# Mutating a minibinder against a 2′-5′ RNA ligase

The target is the 2′-5′ RNA ligase of Ruminiclostridium cellobioparum, or possibly one domain of it.

Target sequence: MTYSISLGFDKITGEKIKQDIFNLCKKDIGSCILDYNIPPHITLSIFEYEPGIIDVLKKVVDSSGVFIKSGKVHFSSIGVFHPPVLYYAPIVTNKLIDINEKVFLLLKDINAKFNPYYVPNNWVPHVSLGYNMTNKDLLVAFEYINGVFSAFDGQYTRLILSKYDPYSEIYVVDLKSN

Starting binder: NPEDELFDLDELLAVFRDRLTEDELEAFEAFLSRYRGSGEVTAAEVIEHFAKNSPDAAELFKLLASDN

In silico complex, binder last:
Amino acid sequence: MTYSISLGFDKITGEKIKQDIFNLCKKDIGSCILDYNIPPHITLSIFEYEPGIIDVLKKVVDSSGVFIKSGKVHFSSIGVFHPPVLYYAPIVTNKLIDINEKVFLLLKDINAKFNPYYVPNNWVPHVSLGYNMTNKDLLVAFEYINGVFSAFDGQYTRLILSKYDPYSEIYVVDLKSN
Amino acid sequence: NPEDELFDLDELLAVFRDRLTEDELEAFEAFLSRYRGSGEVTAAEVIEHFAKNSPDAAELFKLLASDN
Repeated sequence: MTYSISLGFDKITGEKIKQDIFNLCKKDIGSCILDYNIPPHITLSIFEYEPGIIDVLKKVVDSSGVFIKSGKVHFSSIGVFHPPVLYYAPIVTNKLIDINEKVFLLLKDINAKFNPYYVPNNWVPHVSLGYNMTNKDLLVAFEYINGVFSAFDGQYTRLILSKYDPYSEIYVVDLKSN
Repeated sequence: NPEDELFDLDELLAVFRDRLTEDELEAFEAFLSRYRGSGEVTAAEVIEHFAKNSPDAAELFKLLASDN
């Protein structure tokens, strides 16, 4: 079964990004993340694990919360993956790299099977705005987002364990402040 | 100062209980009992304990407790 662990944002950051996604969804291009009730987030890891062993995964999230504090991110650019995914890119700080590594170490210890895009040295932190776009859709989406984007600060305050197929949030931990 | 970071005793035990042998866990519990009054222990003290008693746990803890 496919799971993820992600950083979630405070209300102010989450609502700003959610508004941008909502306005993009109104253009009827690609898939709308909001149709699945997925809040804005930075994915730290996507992995396969044995279904029905949720308590082990909840312990990984709890353990991660012992060593990871809430913090700030600065969103300075717009990015694109191929196949087309449009995203906001944070400044890649040593703290973000460290958070990705800590989650990876705790998941590796339980023999999780990783999506290679989210392991240390391969990870590109991002907040997805749109996906399942044609190349034409991507140009329309980028024109809109580029027209409204100014660099902004956000705050991550939570760790979120989610499952897929279907998507649901399984477990959430609030991060302690420094 | 990362070495001065304080960790809750019960939280540390929850992280490491399943990662230590029975003898290592007994030693760790005895070590943590010295801090029962405050309920907290520094990263430096945990690293020193694990370096002597549980080297694989020392390496893991150092990576998890690093400050960036």

Every structure and binding effect described here is computed rather than measured.

## F16Y+L64Q

Would F16Y+L64Q be a gain or a loss for binding? A large predicted loss, so the starting design remains the template, the best design so far.

The binder's Leu64, on its fourth helix, nestles against the target's Phe67, Lys102 and Leu106, while its Phe16, on the first helix, only grazes Phe67. The mutant has no reliable docked position. Polar glutamine probably suits that greasy patch poorly, though either mutation could be responsible.

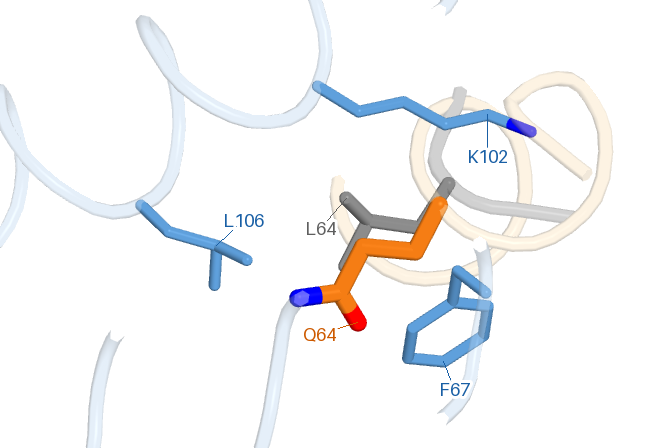
L64Q overlaid on the template's pose near target Phe67, Lys102 and Leu106, with the old side chain gray, the new one orange and target residues blue. These views use one predicted model apiece and draw its polar contacts as dashes; only those that persist from model to model count as bonds in the text.

## F16Y+F61V

Can F16Y+F61V out-bind the template? No, it is predicted to fall far short.

The binder's Phe61, on the fourth helix, rests against the target's Phe67. Valine is much shorter and lacks a ring, which may explain why the mutant cannot be placed with confidence. F16Y is present again, however, so the blame cannot be assigned.

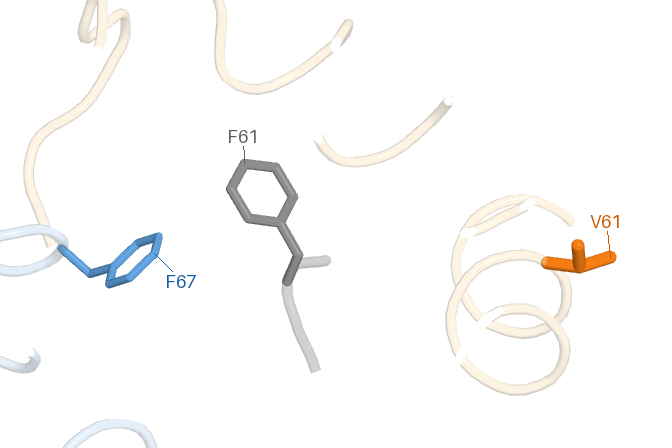
F61V overlaid on the template's pose beside target Phe67.

## R19Q+F61L

Would R19Q+F61L bind less well than the template? Yes, far less well, by prediction.

Arg19, on the binder's first helix, forms a salt bridge with the target's Asp109. This mutant removes both that positive charge and the binder's Phe61 ring, and its docking becomes uncertain. Either loss could matter.

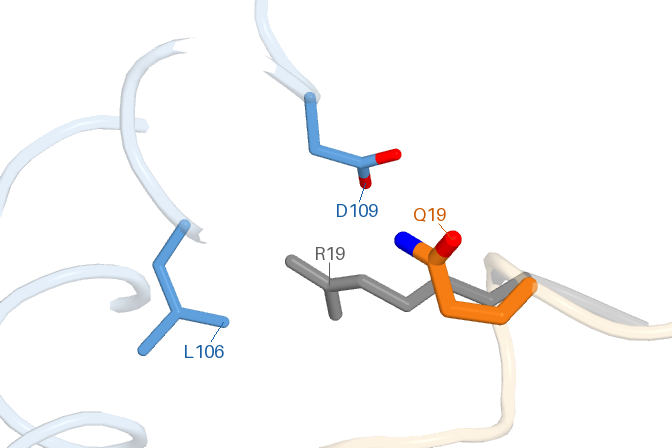
R19Q overlaid on the template's pose near target Leu106 and Asp109.

## L63N

Is binding worse or better with L63N? Much worse, in the model.

Leu63, on the binder's fourth helix, leans on the target's Leu105. With asparagine, no convincing complex emerges. A short polar side chain presumably cannot cover a leucine, and asparagine is also a poor helix former.

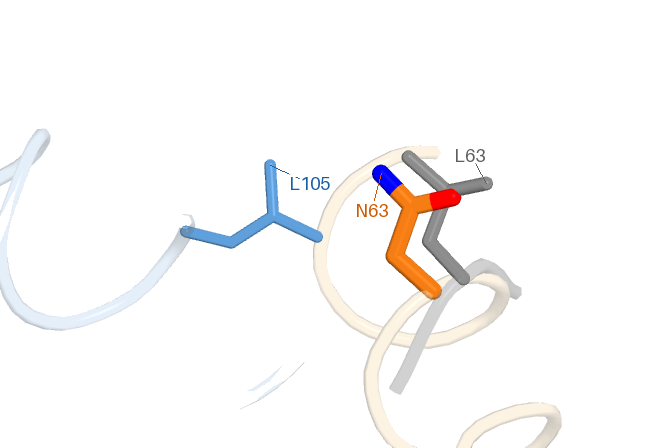
L63N overlaid on the template's pose beside target Leu105.

## F7Y

Does the F7Y mutant gain or lose affinity? It gains predicted affinity and becomes the template.

Phe7, on the binder's first strand, lies against the target's Val66 and Phe67. Tyrosine keeps an aromatic ring against the same hydrophobic surface and adds a hydroxyl. Its partners are unchanged, so the contacts do not explain the gain.

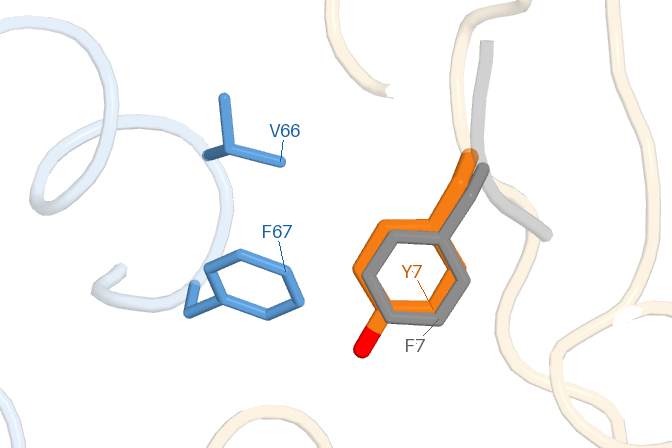
F7Y beside target Val66 and Phe67.

## D67N

How does D67N rate as a change to binding? Most likely very harmful, the prediction says.

Asp67, in the binder's tail, forms a salt bridge with the target's Lys95, although it also sits near the like-charged target Asp98. Neutral asparagine holds no lasting contact. The binder's Asn68 picks up a backbone hydrogen bond with Lys95, but that apparently cannot replace the charge pair.

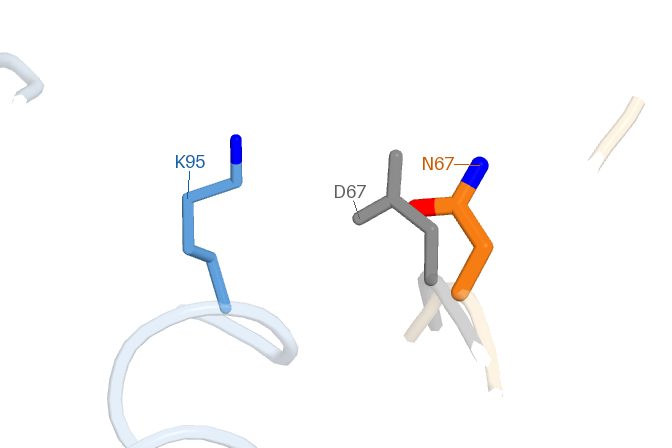
D67N beside target Lys95.

## V15A+F61L

Would V15A+F61L be a gain or a loss? A large computed loss.

Val15, on the binder's first helix, fits against the target's Ser63, Val66 and Phe67, and the binder's Phe61 also meets Phe67. Shrinking both plausibly leaves that ring poorly covered, and the mutant finds no dependable binding position.

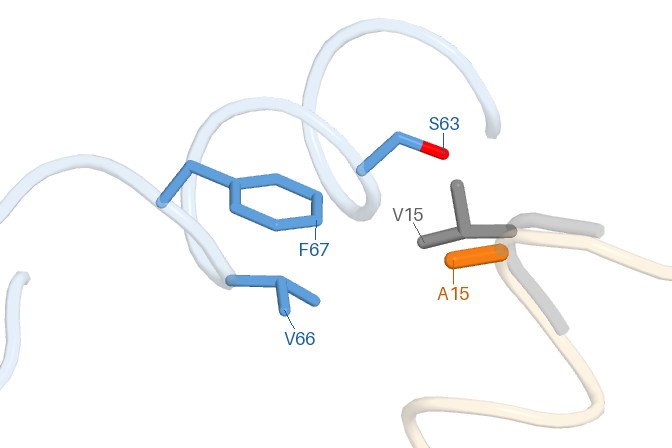
V15A overlaid on the template's pose near target Ser63, Val66 and Phe67.

## V15I+R19H

Can V15I+R19H out-bind the template? No, it is expected to bind far more weakly.

Isoleucine adds bulk where the binder's Val15 already meets the target, and histidine, shorter and mostly neutral, is unlikely to keep the binder's salt bridge to target Asp109. Crowding at position 15 is possible, but with no trustworthy model of the complex, the cause stays open.

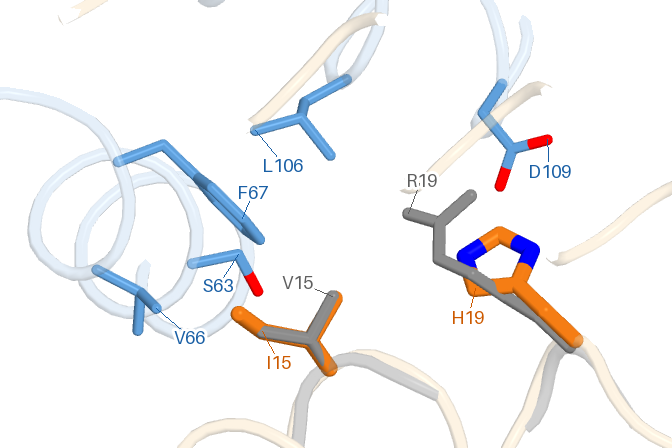
V15I+R19H overlaid on the template's pose near target Ser63, Val66, Phe67, Leu106 and Asp109.

## R19L+L64F

Would R19L+L64F bind less well than the template? Yes, the predicted drop is large.

The binder loses its positive charge opposite the target's Asp109 and gains a rigid ring where its Leu64 sat among target Phe67, Lys102 and Leu106. The mutant does not dock convincingly, and the two effects cannot be separated here.

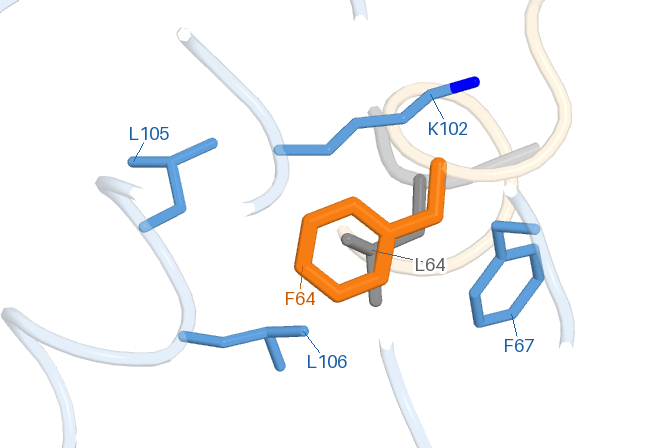
L64F among target Phe67, Lys102, Leu105 and Leu106.

## E11D+R19I

Is binding worse or better with E11D+R19I? Better, as modelled, and both mutations join the template.

On the binder's first helix, Asp11 does what Glu11 did with a shorter side chain, touching the target's Val66 and forming a salt bridge with its Lys176. The binder's Ile19 gives up the bridge to target Asp109 and makes no consistent contact. These contacts do not account for the gain, and neither mutation can claim it alone. They do suggest that the Asp109 bridge is dispensable.

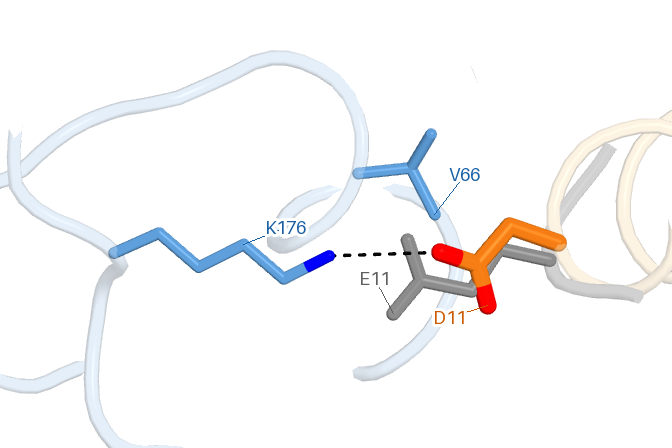
E11D beside target Val66 and Lys176.

## F61L

Does the F61L mutant gain or lose affinity? It loses a great deal of predicted affinity.

This time the mutation stands alone, and it is enough to leave the docking unresolved. Leucine is hydrophobic too, so the target's Phe67 seems to need the size or flat face of the binder's Phe61. That could also explain both earlier mutants containing F61L.

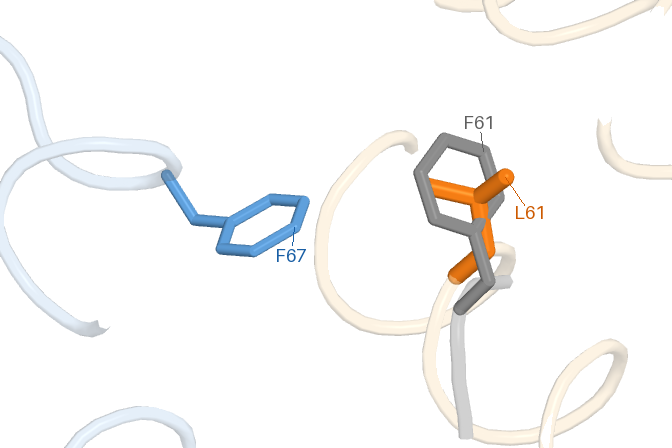
F61L overlaid on the template's pose beside target Phe67.

## F61A

How does F61A rate? Very harmful to predicted binding.

Alanine leaves only a methyl group where the binder's ring met the target's Phe67, and again no credible complex forms. This fits the same need for a large aromatic side chain, which may also brace the binder's own fold.

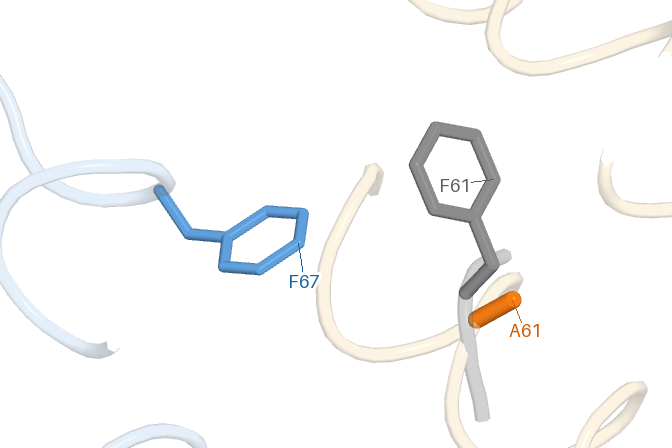
F61A beside target Phe67.

## D67N on the current template

Would D67N be a gain or a loss here? Neither: predicted binding is about the same, and the template keeps aspartate.

The binder's Asp67 now only brushes the target's Lys95, and Asn67 just skims target Asp98 and Lys102. Earlier, this mutation broke a salt bridge. Here there is none to break, which probably explains the different result.

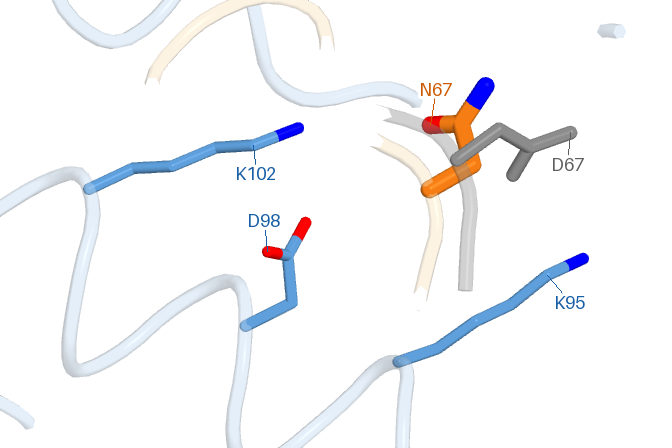
D67N near target Lys95, Asp98 and Lys102.

## L64S

Can L64S out-bind the template? No, it falls far short in the prediction.

The binder's Leu64 now touches the target's Leu105 as well as Phe67, Lys102 and Leu106, and its backbone hydrogen-bonds to Lys102. With serine, the binder has no well-defined placement. A small polar residue likely leaves this hydrophobic hollow unfilled.

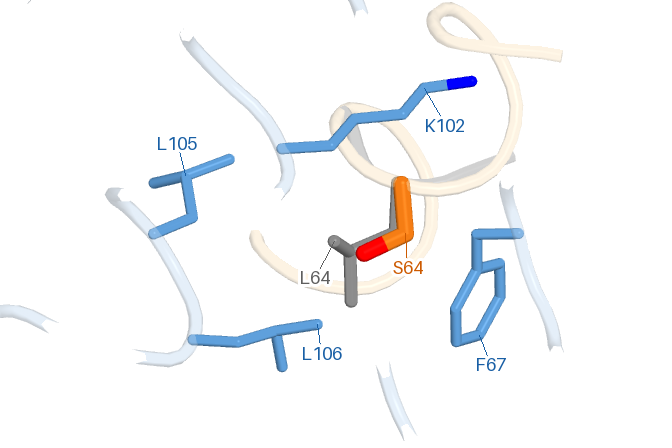
L64S overlaid on the template's pose among target Phe67, Lys102, Leu105 and Leu106.

## V15A+A65D

Would V15A+A65D bind less well than the template? Yes, much less well, as computed.

The binder's Ala15 still reaches the target's Ser63 but loses Val66 and Phe67. On the binder's fourth helix, Asp65 grazes target Phe67 as Ala65 did, now with a charge. Lost packing is a plausible cause, though that charge may also hurt. A new hydrogen bond from the binder's Asn68 backbone to target Asp98 does not rescue the mutant.

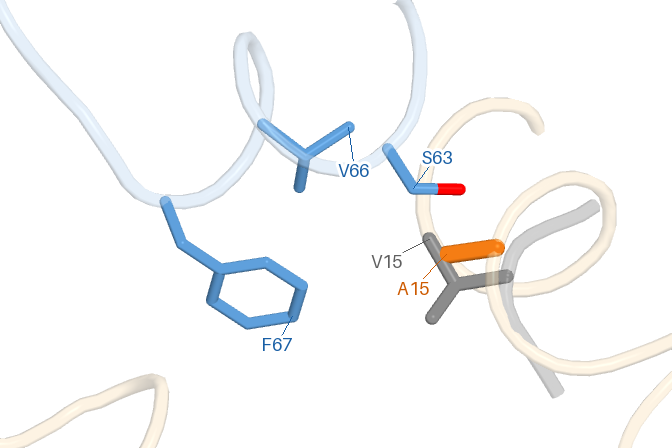
V15A near target Ser63, Val66 and Phe67.

## L64F

Is binding worse or better with L64F alone? Far worse, by prediction.

Phenylalanine keeps the binder's position 64 hydrophobic, yet the mutant cannot be docked reliably. The hollow around the target's Phe67 and Leu106 appears to select for shape too, favoring branched leucine over a broad ring. This alone could explain the R19L+L64F result.

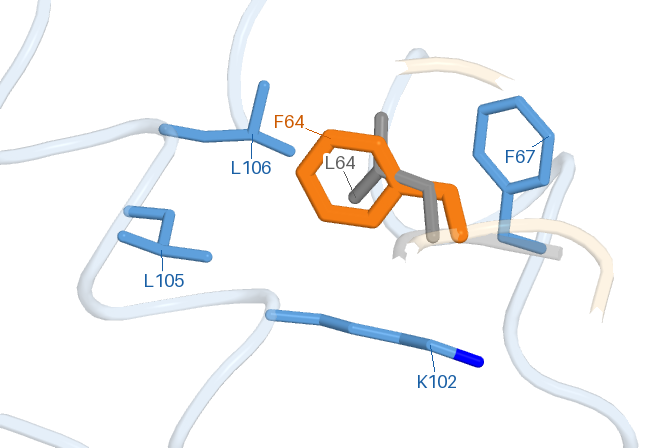
L64F among target Phe67, Lys102, Leu105 and Leu106.

## L63R+S66A

Does the L63R+S66A mutant gain or lose affinity? It gains predicted affinity, and both mutations are kept.

The binder's Arg63 preserves the contact with target Leu105 and adds a salt bridge to target Glu101. Unlike asparagine, arginine has a long hydrocarbon stem, which can plausibly cover the leucine while its tip reaches the acid.

In the binder's tail, Ala66 loses serine's hydrogen bond to target Asp98 but keeps the backbone bond to target Lys102. Elsewhere, the binder's Ile19 settles against target Asp109, and its Asn68 backbone bonds to Asp98. The new salt bridge is a tempting explanation, but neither mutation is tested alone.

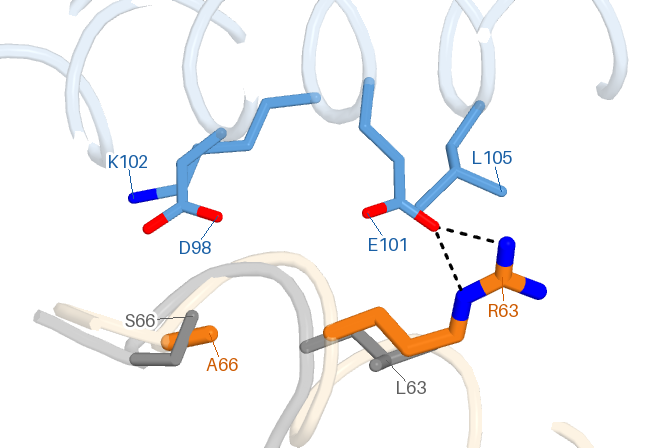
L63R+S66A near target Asp98, Glu101, Lys102 and Leu105.

## What this target wants

The best design carries F7Y+E11D+R19I+L63R+S66A. It has a confidently modelled interface and is predicted to bind far better than the starting binder.

Final binder: NPEDELYDLDDLLAVFRDILTEDELEAFEAFLSRYRGSGEVTAAEVIEHFAKNSPDAAELFKRLAADN

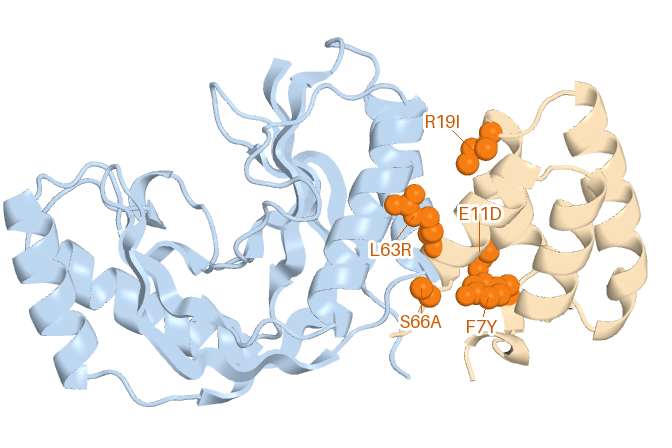
The final complex, with the target pale blue, the binder pale orange and the side chains that differ from the start as orange spheres.

The predictions favor close hydrophobic packing on the target's Val66, Phe67, Leu105 and Leu106. On the binder, that means phenylalanine at 61, leucine at 64 and tyrosine over phenylalanine at 7. Valine looks the safest choice at 15, although it is only ever changed alongside another residue. Position 63 seems to need enough hydrocarbon to cover target Leu105, which arginine supplies while also reaching target Glu101.

Around that patch, the modelled complex pairs binder acids with target lysines: Glu5 with Lys69, Asp11 with Lys176, Asp18 with Lys59 and Asp67 with Lys95. That last bridge comes and goes, and appears worth protecting when present. The backbone at binder positions 64 and 66 hydrogen-bonds to target Lys102, and binder position 19 can do without a positive charge.

The predictions argue against shrinking the binder's Phe61, putting a short polar residue at its position 63, or replacing its Leu64 with either a small polar side chain or a bulky ring.